The starting design is a helical minibinder of 93 residues, modelled against a DUF86 domain-containing protein from Cellulomonas. It rests its second and third helices, and the loop between them, on a mostly helical patch of the target. All structures and outcomes here are computed by a structural model, so they are plausible predictions that no experiment has checked.

Target sequence: MSRDPIDALGVALDHLALMERHRTVGDLAMPVVFDAVCMRLSSAIEALSNVPRDWLDEAFGERWPQIRATRNVIAHVYDQIEEQVIRDVVDRELIELTAGVRRMIDRHAPGLEPELP

Starting binder sequence: MTEEERFEKLEKIVDAIKDDEKKLKIMIIALLAHLSTDGLKEVKEDYSKVKDSKNPEELIELIIELYKVIEKHSSSSKQIENLLNNAEELIKS

Co-folded model of the target and the binder:
């Protein structure tokens, strides 16, 4: 049985926040940054998989299966992941992923204020 | 657990996998998921130099360094205990 869905949202948000902060260490091409960002992204999506599907559908719509598929790629073919794929995720998708998590928190746990920008 | 007991547990985990390059590298990646941003800054040069090493001694030294940095920046001994418990399960598979 999954943990409390609100706790899962908080866990996901923490990983996403750290993922963004890790970018201050160096460019994504730097091995320590690339590997840490991939692991944080994988952990965030894994935490979201414990949230009720109807919450995910409301927040992300048809994008949720694509977001979930990103975690599966990281888990199965990590050593074959091109830097540009992860850079595109970080540069184009991270903002919306974070916003979707915040929408679920606002919807289902009003009064919580995440630390994310 | 005390800090000494946690480190002894880490040493036992490492000793169990010291001859398995794949498990040593899996441990390195698993530890990386627990580093703060300041921790990443501390290890970035050593990580870059050693992560792809074929020398088990170098990989073990990196594991110990990563662990020590995690302990240094952690506010919760419970989080470190969970890390060690998860690591034990990881190496069994």
């Amino acid at each position: 049985m999954s943990r409390d869905p609100i706790d899962a949202l908080g866990v996901a948000l923490d990983h996403l926040a750290l993922m963004e902060r890790h970018r201050t260490v160096g460019d994504l091409a730097m091995p320590v940054v690339f590997d840490a960002v991939c692991m944080r992204l994988s952990s965030a999506i894994e935490a979201l998989s414990n949230v009720p599907r109807d919450w995910l559908d409301e927040a992300f719509g048809e994008r949720w299966p694509q977001i979930r598929a990103t975690r599966n790629v990281i888990a199965h073919v990590y050593d074959q992941i091109e830097e540009q794929v992860i850079r595109d995720v970080v540069d184009r998708e991270l903002i919306e992923l974070t916003a979707g998590v915040r929408r679920m928190i606002d919807r289902h746990a009003p009064g919580l204020e995440p630390e994310l920008p | 657990m005390t800090e000494e007991e946690r480190f002894e547990k880490l040493e036992k985990i490492v000793d169990a996998i010291k001859d398995d390059e794949k498990k040593l590298k899996i441990m390195i990646i698993a530890l990386l998921a627990h580093l703060s941003t300041d921790g990443l800054k501390e290890v970035k040069e050593d990580y870059s130099k050693v992560k792809d090493s074929k020398n088990p001694e170098e990989l073990i030294e990196l594991i110990i360094e990563l662990y020590k940095v995690i302990e240094k920046h952690s506010s919760s001994s419970k989080q470190i205990e969970n890390l060690l418990n998860n690591a034990e399960e990881l190496i069994k598979s």

In the binder's second helix, Ile29 and Leu32 lie against target Asp35, also reaching target Met39 and Ala36 respectively. Binder Ala33 and Leu35 make backbone hydrogen bonds to target Arg40. The binder's third helix runs from target His22, past Val25 and Val32, to Asp35. Every substitution is in the binder, and each candidate is compared with the parent sequence, meaning the best design so far.

We begin with leucine 40 to methionine. This leucine sits in the third helix, nestled against target His22, Val25 and Ala36. Predicted affinity falls, and the model cannot place the binder with confidence. Methionine is also hydrophobic, but its flexible, unbranched chain may fill the site less well.

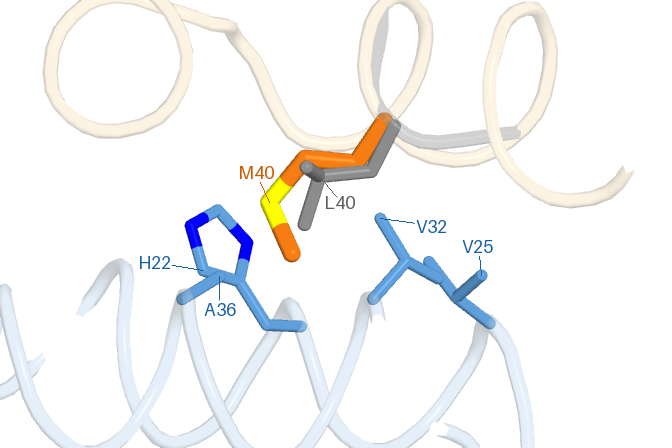
Leucine 40 to methionine near target His22, Val25 and Ala36, with the old side chain gray, the new one orange and target residues blue. The close-ups each come from a single predicted structure, whose polar contacts are dashed; the description keeps to bonds found in a majority of the models.

The next candidate combines leucine 32 to isoleucine, tyrosine 47 to glutamine and lysine 51 to aspartate. All three original residues meet target Asp35: Leu32 by packing, Tyr47 by a hydrogen bond and Lys51 by a salt bridge. The modelled interface deteriorates sharply, leaving no reliable pose. Losing the ring and putting like charges together are both plausible causes, but they cannot be separated.

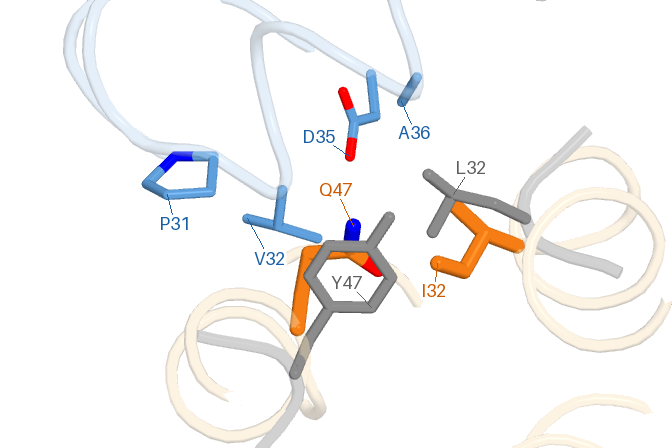
Tyrosine 47 to glutamine and leucine 32 to isoleucine, with target Pro31, Val32, Asp35 and Ala36.

Now take histidine 34 to glutamate, lysine 41 to tyrosine and lysine 51 to tyrosine. His34 grazes target Arg40, Lys41 rests on target Val25, and Lys51 pairs with target Asp35. The candidate comes out far behind in the prediction, with its placement uncertain. Tyrosine cannot form that salt bridge, though any of the three substitutions could contribute.

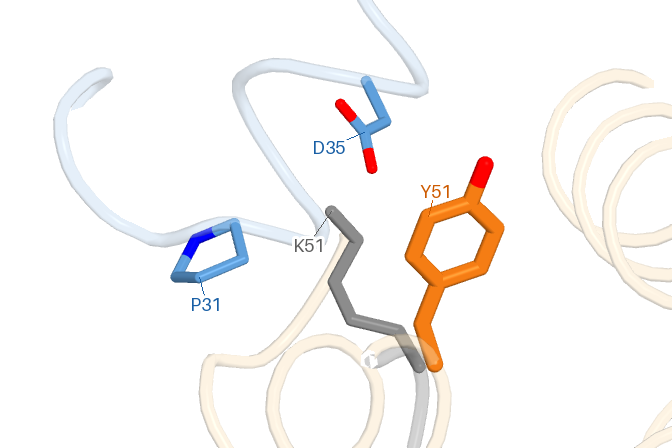
Lysine 51 to tyrosine, beside target Pro31 and Asp35.

Leucine 40 to glutamate is paired with lysine 41 to tyrosine, changing neighbours that both touch target Val25. This is expected to be a much weaker binder, and no dependable pose emerges. Burying a carboxylate is costly, which may matter here, but the tyrosine is not tested separately.

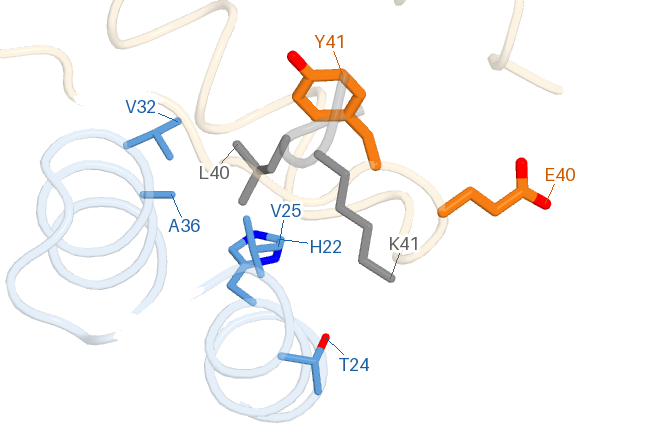
Leucine 40 to glutamate and lysine 41 to tyrosine, near target His22, Val25 and Ala36.

Leucine 40 to lysine, on its own, alters the same contact with target His22, Val25 and Ala36. Predicted affinity falls steeply, and the binder has no settled position. This largely nonpolar site probably cannot compensate a charge for the water it gives up.

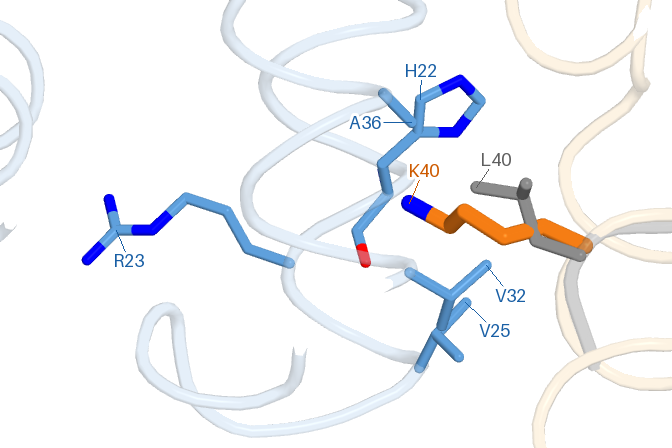
Leucine 40 to lysine, with target His22, Val25, Val32 and Ala36.

One helical turn along comes lysine 44 to methionine, where the lysine leans on target Val32. The modelled interface deteriorates badly and cannot be positioned with any certainty. Methionine would seem a reasonable neighbour for valine, so the contacts do not explain this result.

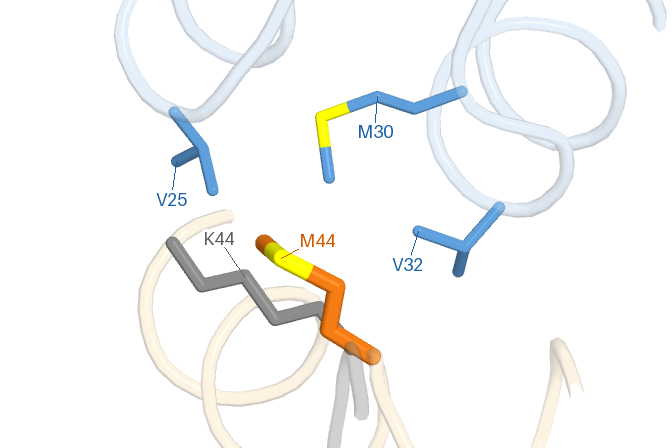
Lysine 44 to methionine, near target Val25, Met30 and Val32.

Consider alanine 33 to histidine with leucine 35 to glutamine. The original residues, in the second helix and the following loop, both hydrogen bond to target Arg40 through the backbone. The pair finishes far behind in the prediction, without a trustworthy pose. Side chains can disturb such bonds indirectly, by changing how closely the backbone approaches.

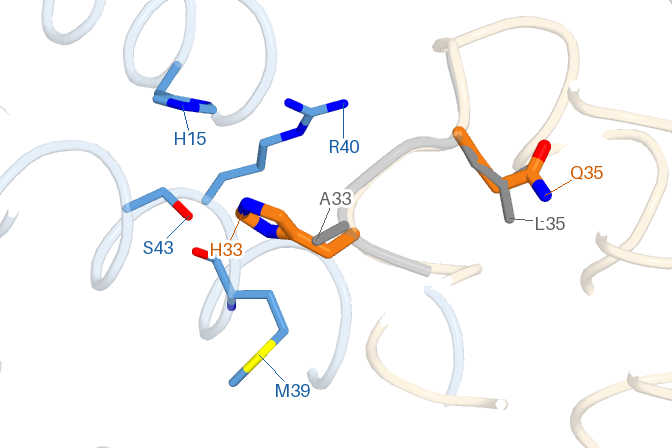
Alanine 33 to histidine and leucine 35 to glutamine, with target Met39, Arg40 and Ser43.

Alanine 33 to histidine is then tried alone, at the same contact with target Arg40. Predicted affinity again drops heavily, and the placement is unresolved. The histidine is therefore enough to cause a large loss, probably because its ring needs room that alanine does not.

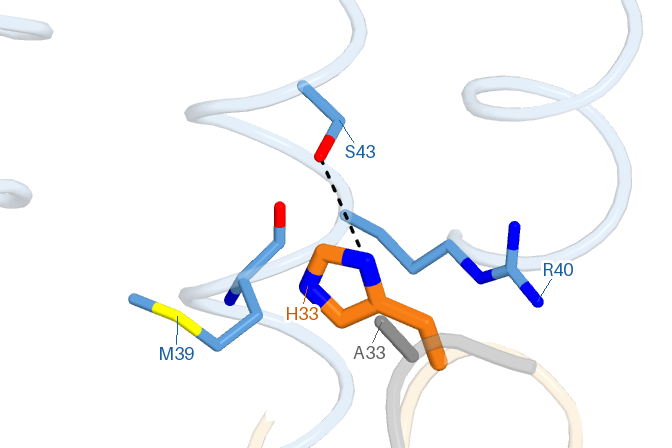
Alanine 33 to histidine, beside target Met39, Arg40 and Ser43.

Serine 48 to tyrosine changes a third-helix residue that only brushes target Pro31. The candidate is expected to bind far more weakly, and the model finds no convincing arrangement. A light contact need not mean spare room, and the ring may crowd the target.

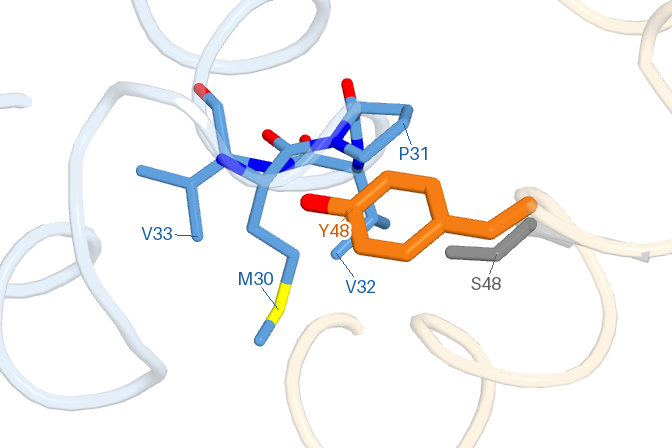
Serine 48 to tyrosine, near target Met30, Pro31 and Val32.

Back in the loop, leucine 35 to isoleucine alters a residue whose backbone bonds to target Arg40. The modelled interface improves, and this becomes the parent sequence. The bond persists while the binder shifts, bringing Ala33 against target Met39 and Leu40 against target Val32. Isoleucine branches closer to the backbone and may favor a loop shape that seats both helices better.

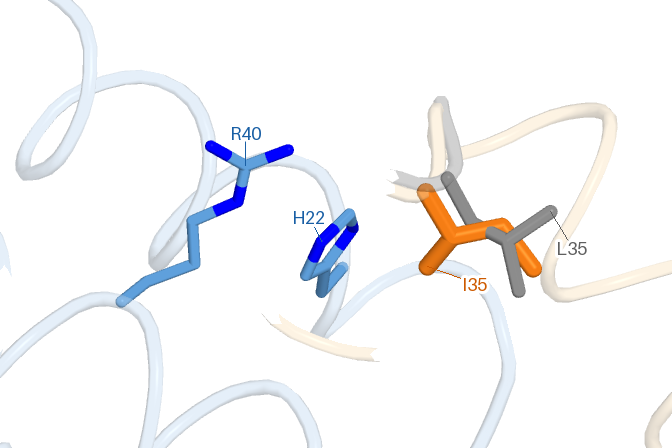
Leucine 35 to isoleucine, with target His22 and Arg40.

Next is isoleucine 29 to asparagine. In the current pose, this second-helix isoleucine touches target Met39 and Tyr78. Predicted affinity falls a long way. The binder moves, putting Asn29 by target His22, while Leu32 loses target Ala36 and Thr37 loses its packing against target Arg21 and His22. In this sequence, the isoleucine appears to help hold the orientation.

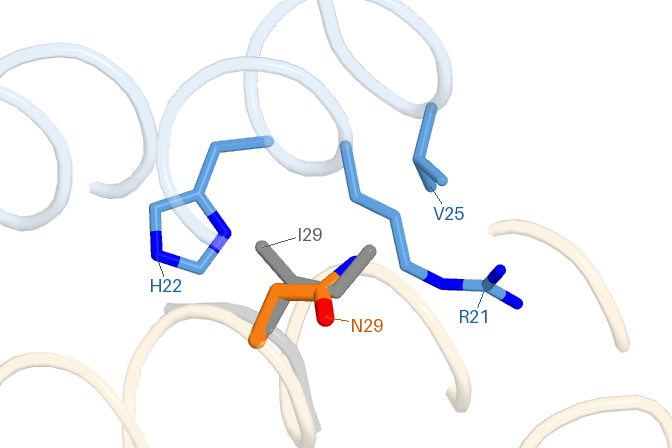
Isoleucine 29 to asparagine, with the old binder laid onto the new pose near target Arg21, His22 and Val25.

Alanine 30 to asparagine, leucine 32 to glutamate and tyrosine 47 to valine come together. Ala30 skims target Met39, Leu32 meets target Asp35 and Ala36, and Tyr47 covers target Pro31 and Val32 while bonding to Asp35. The modelled interface deteriorates severely, with no clear pose. Repulsion between Glu32 and target Asp35 is one suspect, and the missing tyrosine is another.

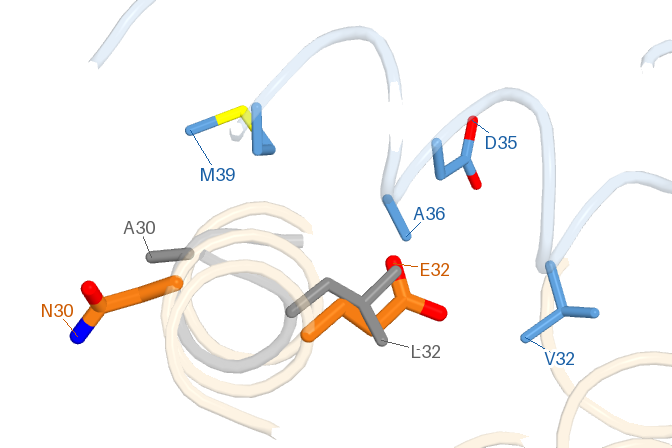
Leucine 32 to glutamate and alanine 30 to asparagine, with target Asp35, Ala36 and Met39.

Another candidate carries histidine 34 to glutamine, threonine 37 to isoleucine and leucine 40 to tryptophan. His34 lightly contacts target Arg40, Thr37 hydrogen bonds to target His22, and Leu40 fills its hydrophobic site. The prediction puts it far behind and leaves its position in doubt. Isoleucine lacks the hydroxyl and tryptophan may be too large, though neither effect is isolated.

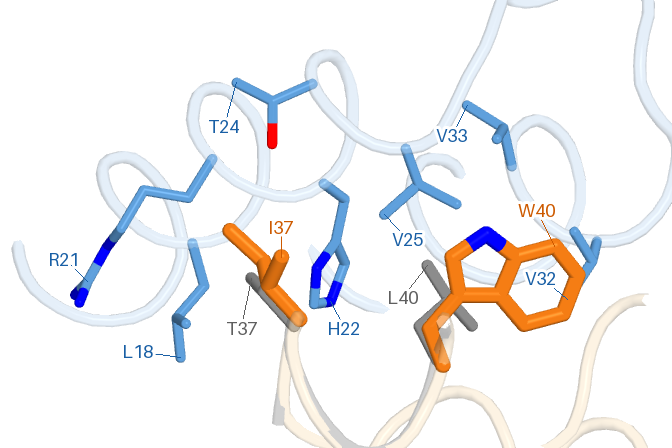
Leucine 40 to tryptophan and threonine 37 to isoleucine, near target Arg21, His22, Val25 and Val32.

We turn to isoleucine 28 to arginine, lysine 44 to alanine and asparagine 85 to lysine. Lys44 touches target Val32, while Ile28 in the second helix and Asn85 in the fifth have no lasting target contact. Predicted affinity rises, and all three pass into the parent sequence. Arg28 forms a salt bridge with target Asp35, Ala44 just grazes target Val32, and Lys85 stays clear. The new charge pair may help, but the gain belongs to the set.

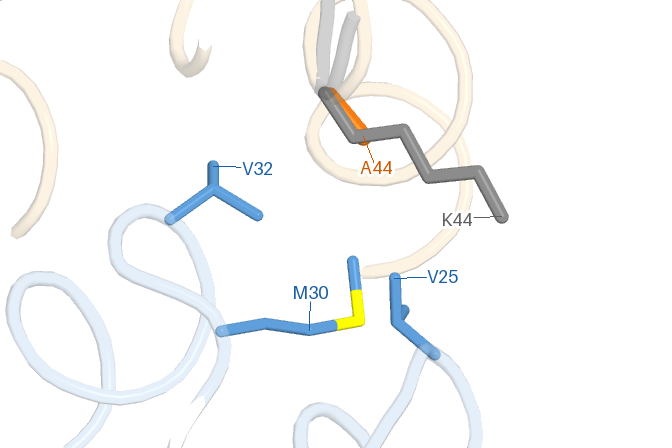
Lysine 44 to alanine, near target Val25, Met30 and Val32.

Alanine 33 to isoleucine is combined with leucine 40 to phenylalanine and lysine 51 to phenylalanine. Ala33 lies against target Met39 and Arg40, Leu40 occupies its usual site, and Lys51 meets target Pro31 and Asp35. A much weaker binder is expected, and no firm pose is found. Crowding and the removal of a salt bridge could both contribute.

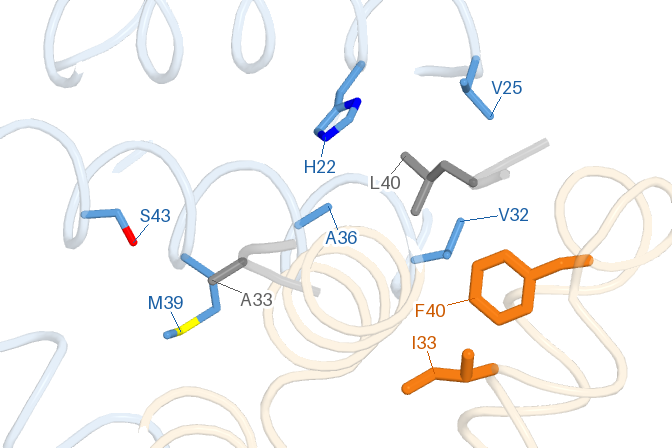
Alanine 33 to isoleucine and leucine 40 to phenylalanine, with target His22, Val25, Ala36 and Met39.

Isoleucine 29 to asparagine returns, now with aspartate 38 to glutamate. Ile29 touches target Met39 and Tyr78, whereas Asp38, early in the third helix, has no regular partner. The candidate comes out ahead in the prediction, and both substitutions join the parent sequence. Asn29 stays against target Met39, Glu38 forms a salt bridge with target Arg21, and His34 gains a backbone hydrogen bond to target Arg40, although Arg28 loses its salt bridge. Glutamate's extra reach may secure the pose, but the background has also changed since asparagine was tried alone, so the cause is uncertain.

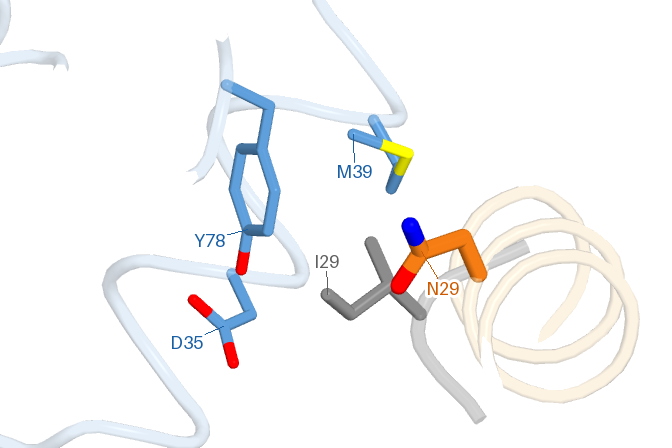
Isoleucine 29 to asparagine, with target Asp35, Met39 and Tyr78.

Arginine 28 to asparagine changes a residue that now makes only slight contact with target Tyr78. Predicted affinity falls sharply. Asn28 hydrogen bonds to target Ser43, but the binder shifts, and His34, Thr37 and Tyr47 lose contacts with target Arg40, His22 and Pro31 respectively. Arginine's charge or length may steady the pose more than its contacts suggest.

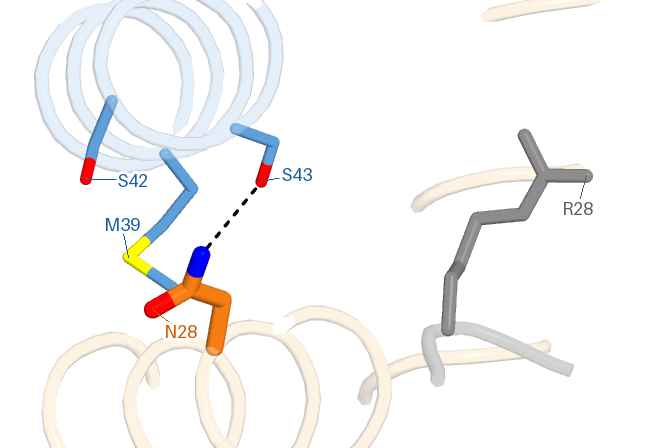
Arginine 28 to asparagine, with the old binder laid onto the new pose near target Met39, Ser42 and Ser43.

Asparagine 86 to lysine lies in the fifth helix, with no persistent target contact. Predicted affinity is essentially unchanged, and the parent sequence stays. Lys86 is also clear of the target, which probably explains the indifference, although His34 loses its bond to target Arg40 and Leu40 its contact with target Val25.

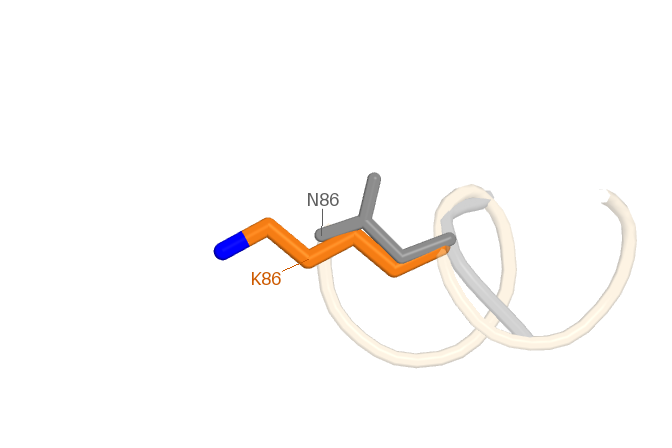
Asparagine 86 to lysine, with no target residue close enough to draw.

Lysine 51 to serine replaces the third helix's salt-bridge partner for target Asp35. The modelled interface deteriorates greatly. Ser51 makes no lasting contact, the binder moves, Leu32 leaves target Ala36, and His34 loses its bond to target Arg40. This single substitution suggests that the charge pair anchors the wider interface.

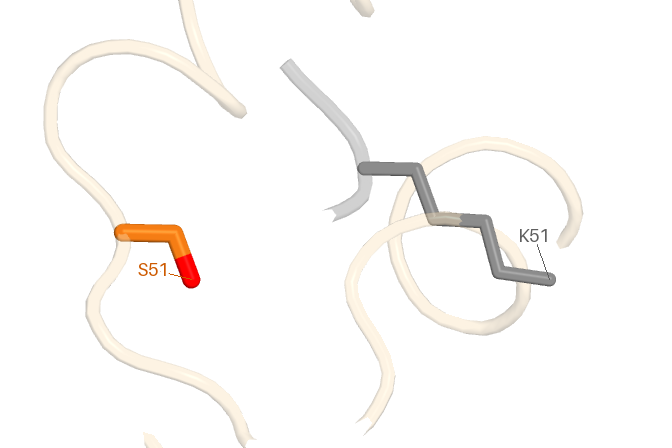
Lysine 51 to serine, with the old binder laid onto the new pose and no target residue close enough to draw.

The best design is the parent sequence carrying Arg28, Asn29, Ile35, Glu38, Ala44 and Lys85. It comes out far ahead of the start in the prediction, and its interface is modelled with confidence.

Final binder sequence: MTEEERFEKLEKIVDAIKDDEKKLKIMRNALLAHISTEGLKEVAEDYSKVKDSKNPEELIELIIELYKVIEKHSSSSKQIENLLKNAEELIKS

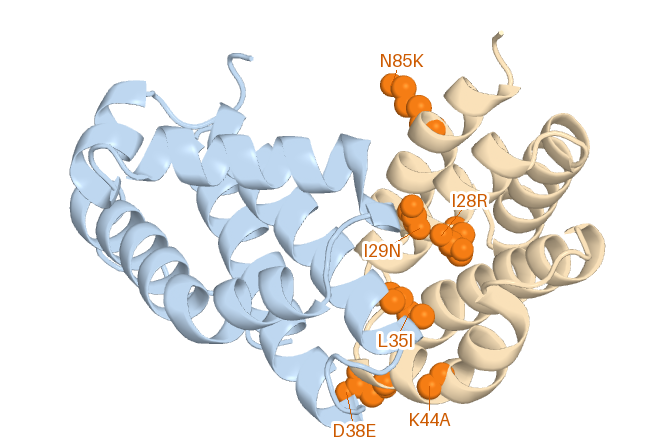
The final complex, with the target pale blue, the binder pale orange and side chains that differ from the start as orange spheres.

For this target, the predictions favor a closely fitted hydrophobic centre with charge pairs at its edges. The clearest preferences in the binder are leucine at 40 against target His22, Val25, Val32 and Ala36, a small residue at 33 beside target Met39, isoleucine at 35 in the loop that bonds to target Arg40, and lysine at 51 facing target Asp35. Arginine also fares much better than asparagine at 28.

Other binder positions are supported only by their contacts and by combined substitutions: hydrophobic Leu32 against target Ala36 and Met39, the hydroxyl of Thr37 at target His22, acidic Glu38 at target Arg21, Lys41 along target Val25, and aromatic Tyr47 over target Pro31, Val32 and Asp35. Asparagine at 29 is favored only in the right context. The predictions argue against bulk at 33 and 48, methionine at 40 or 44, a charge at 40, and giving up the positive charge at 51.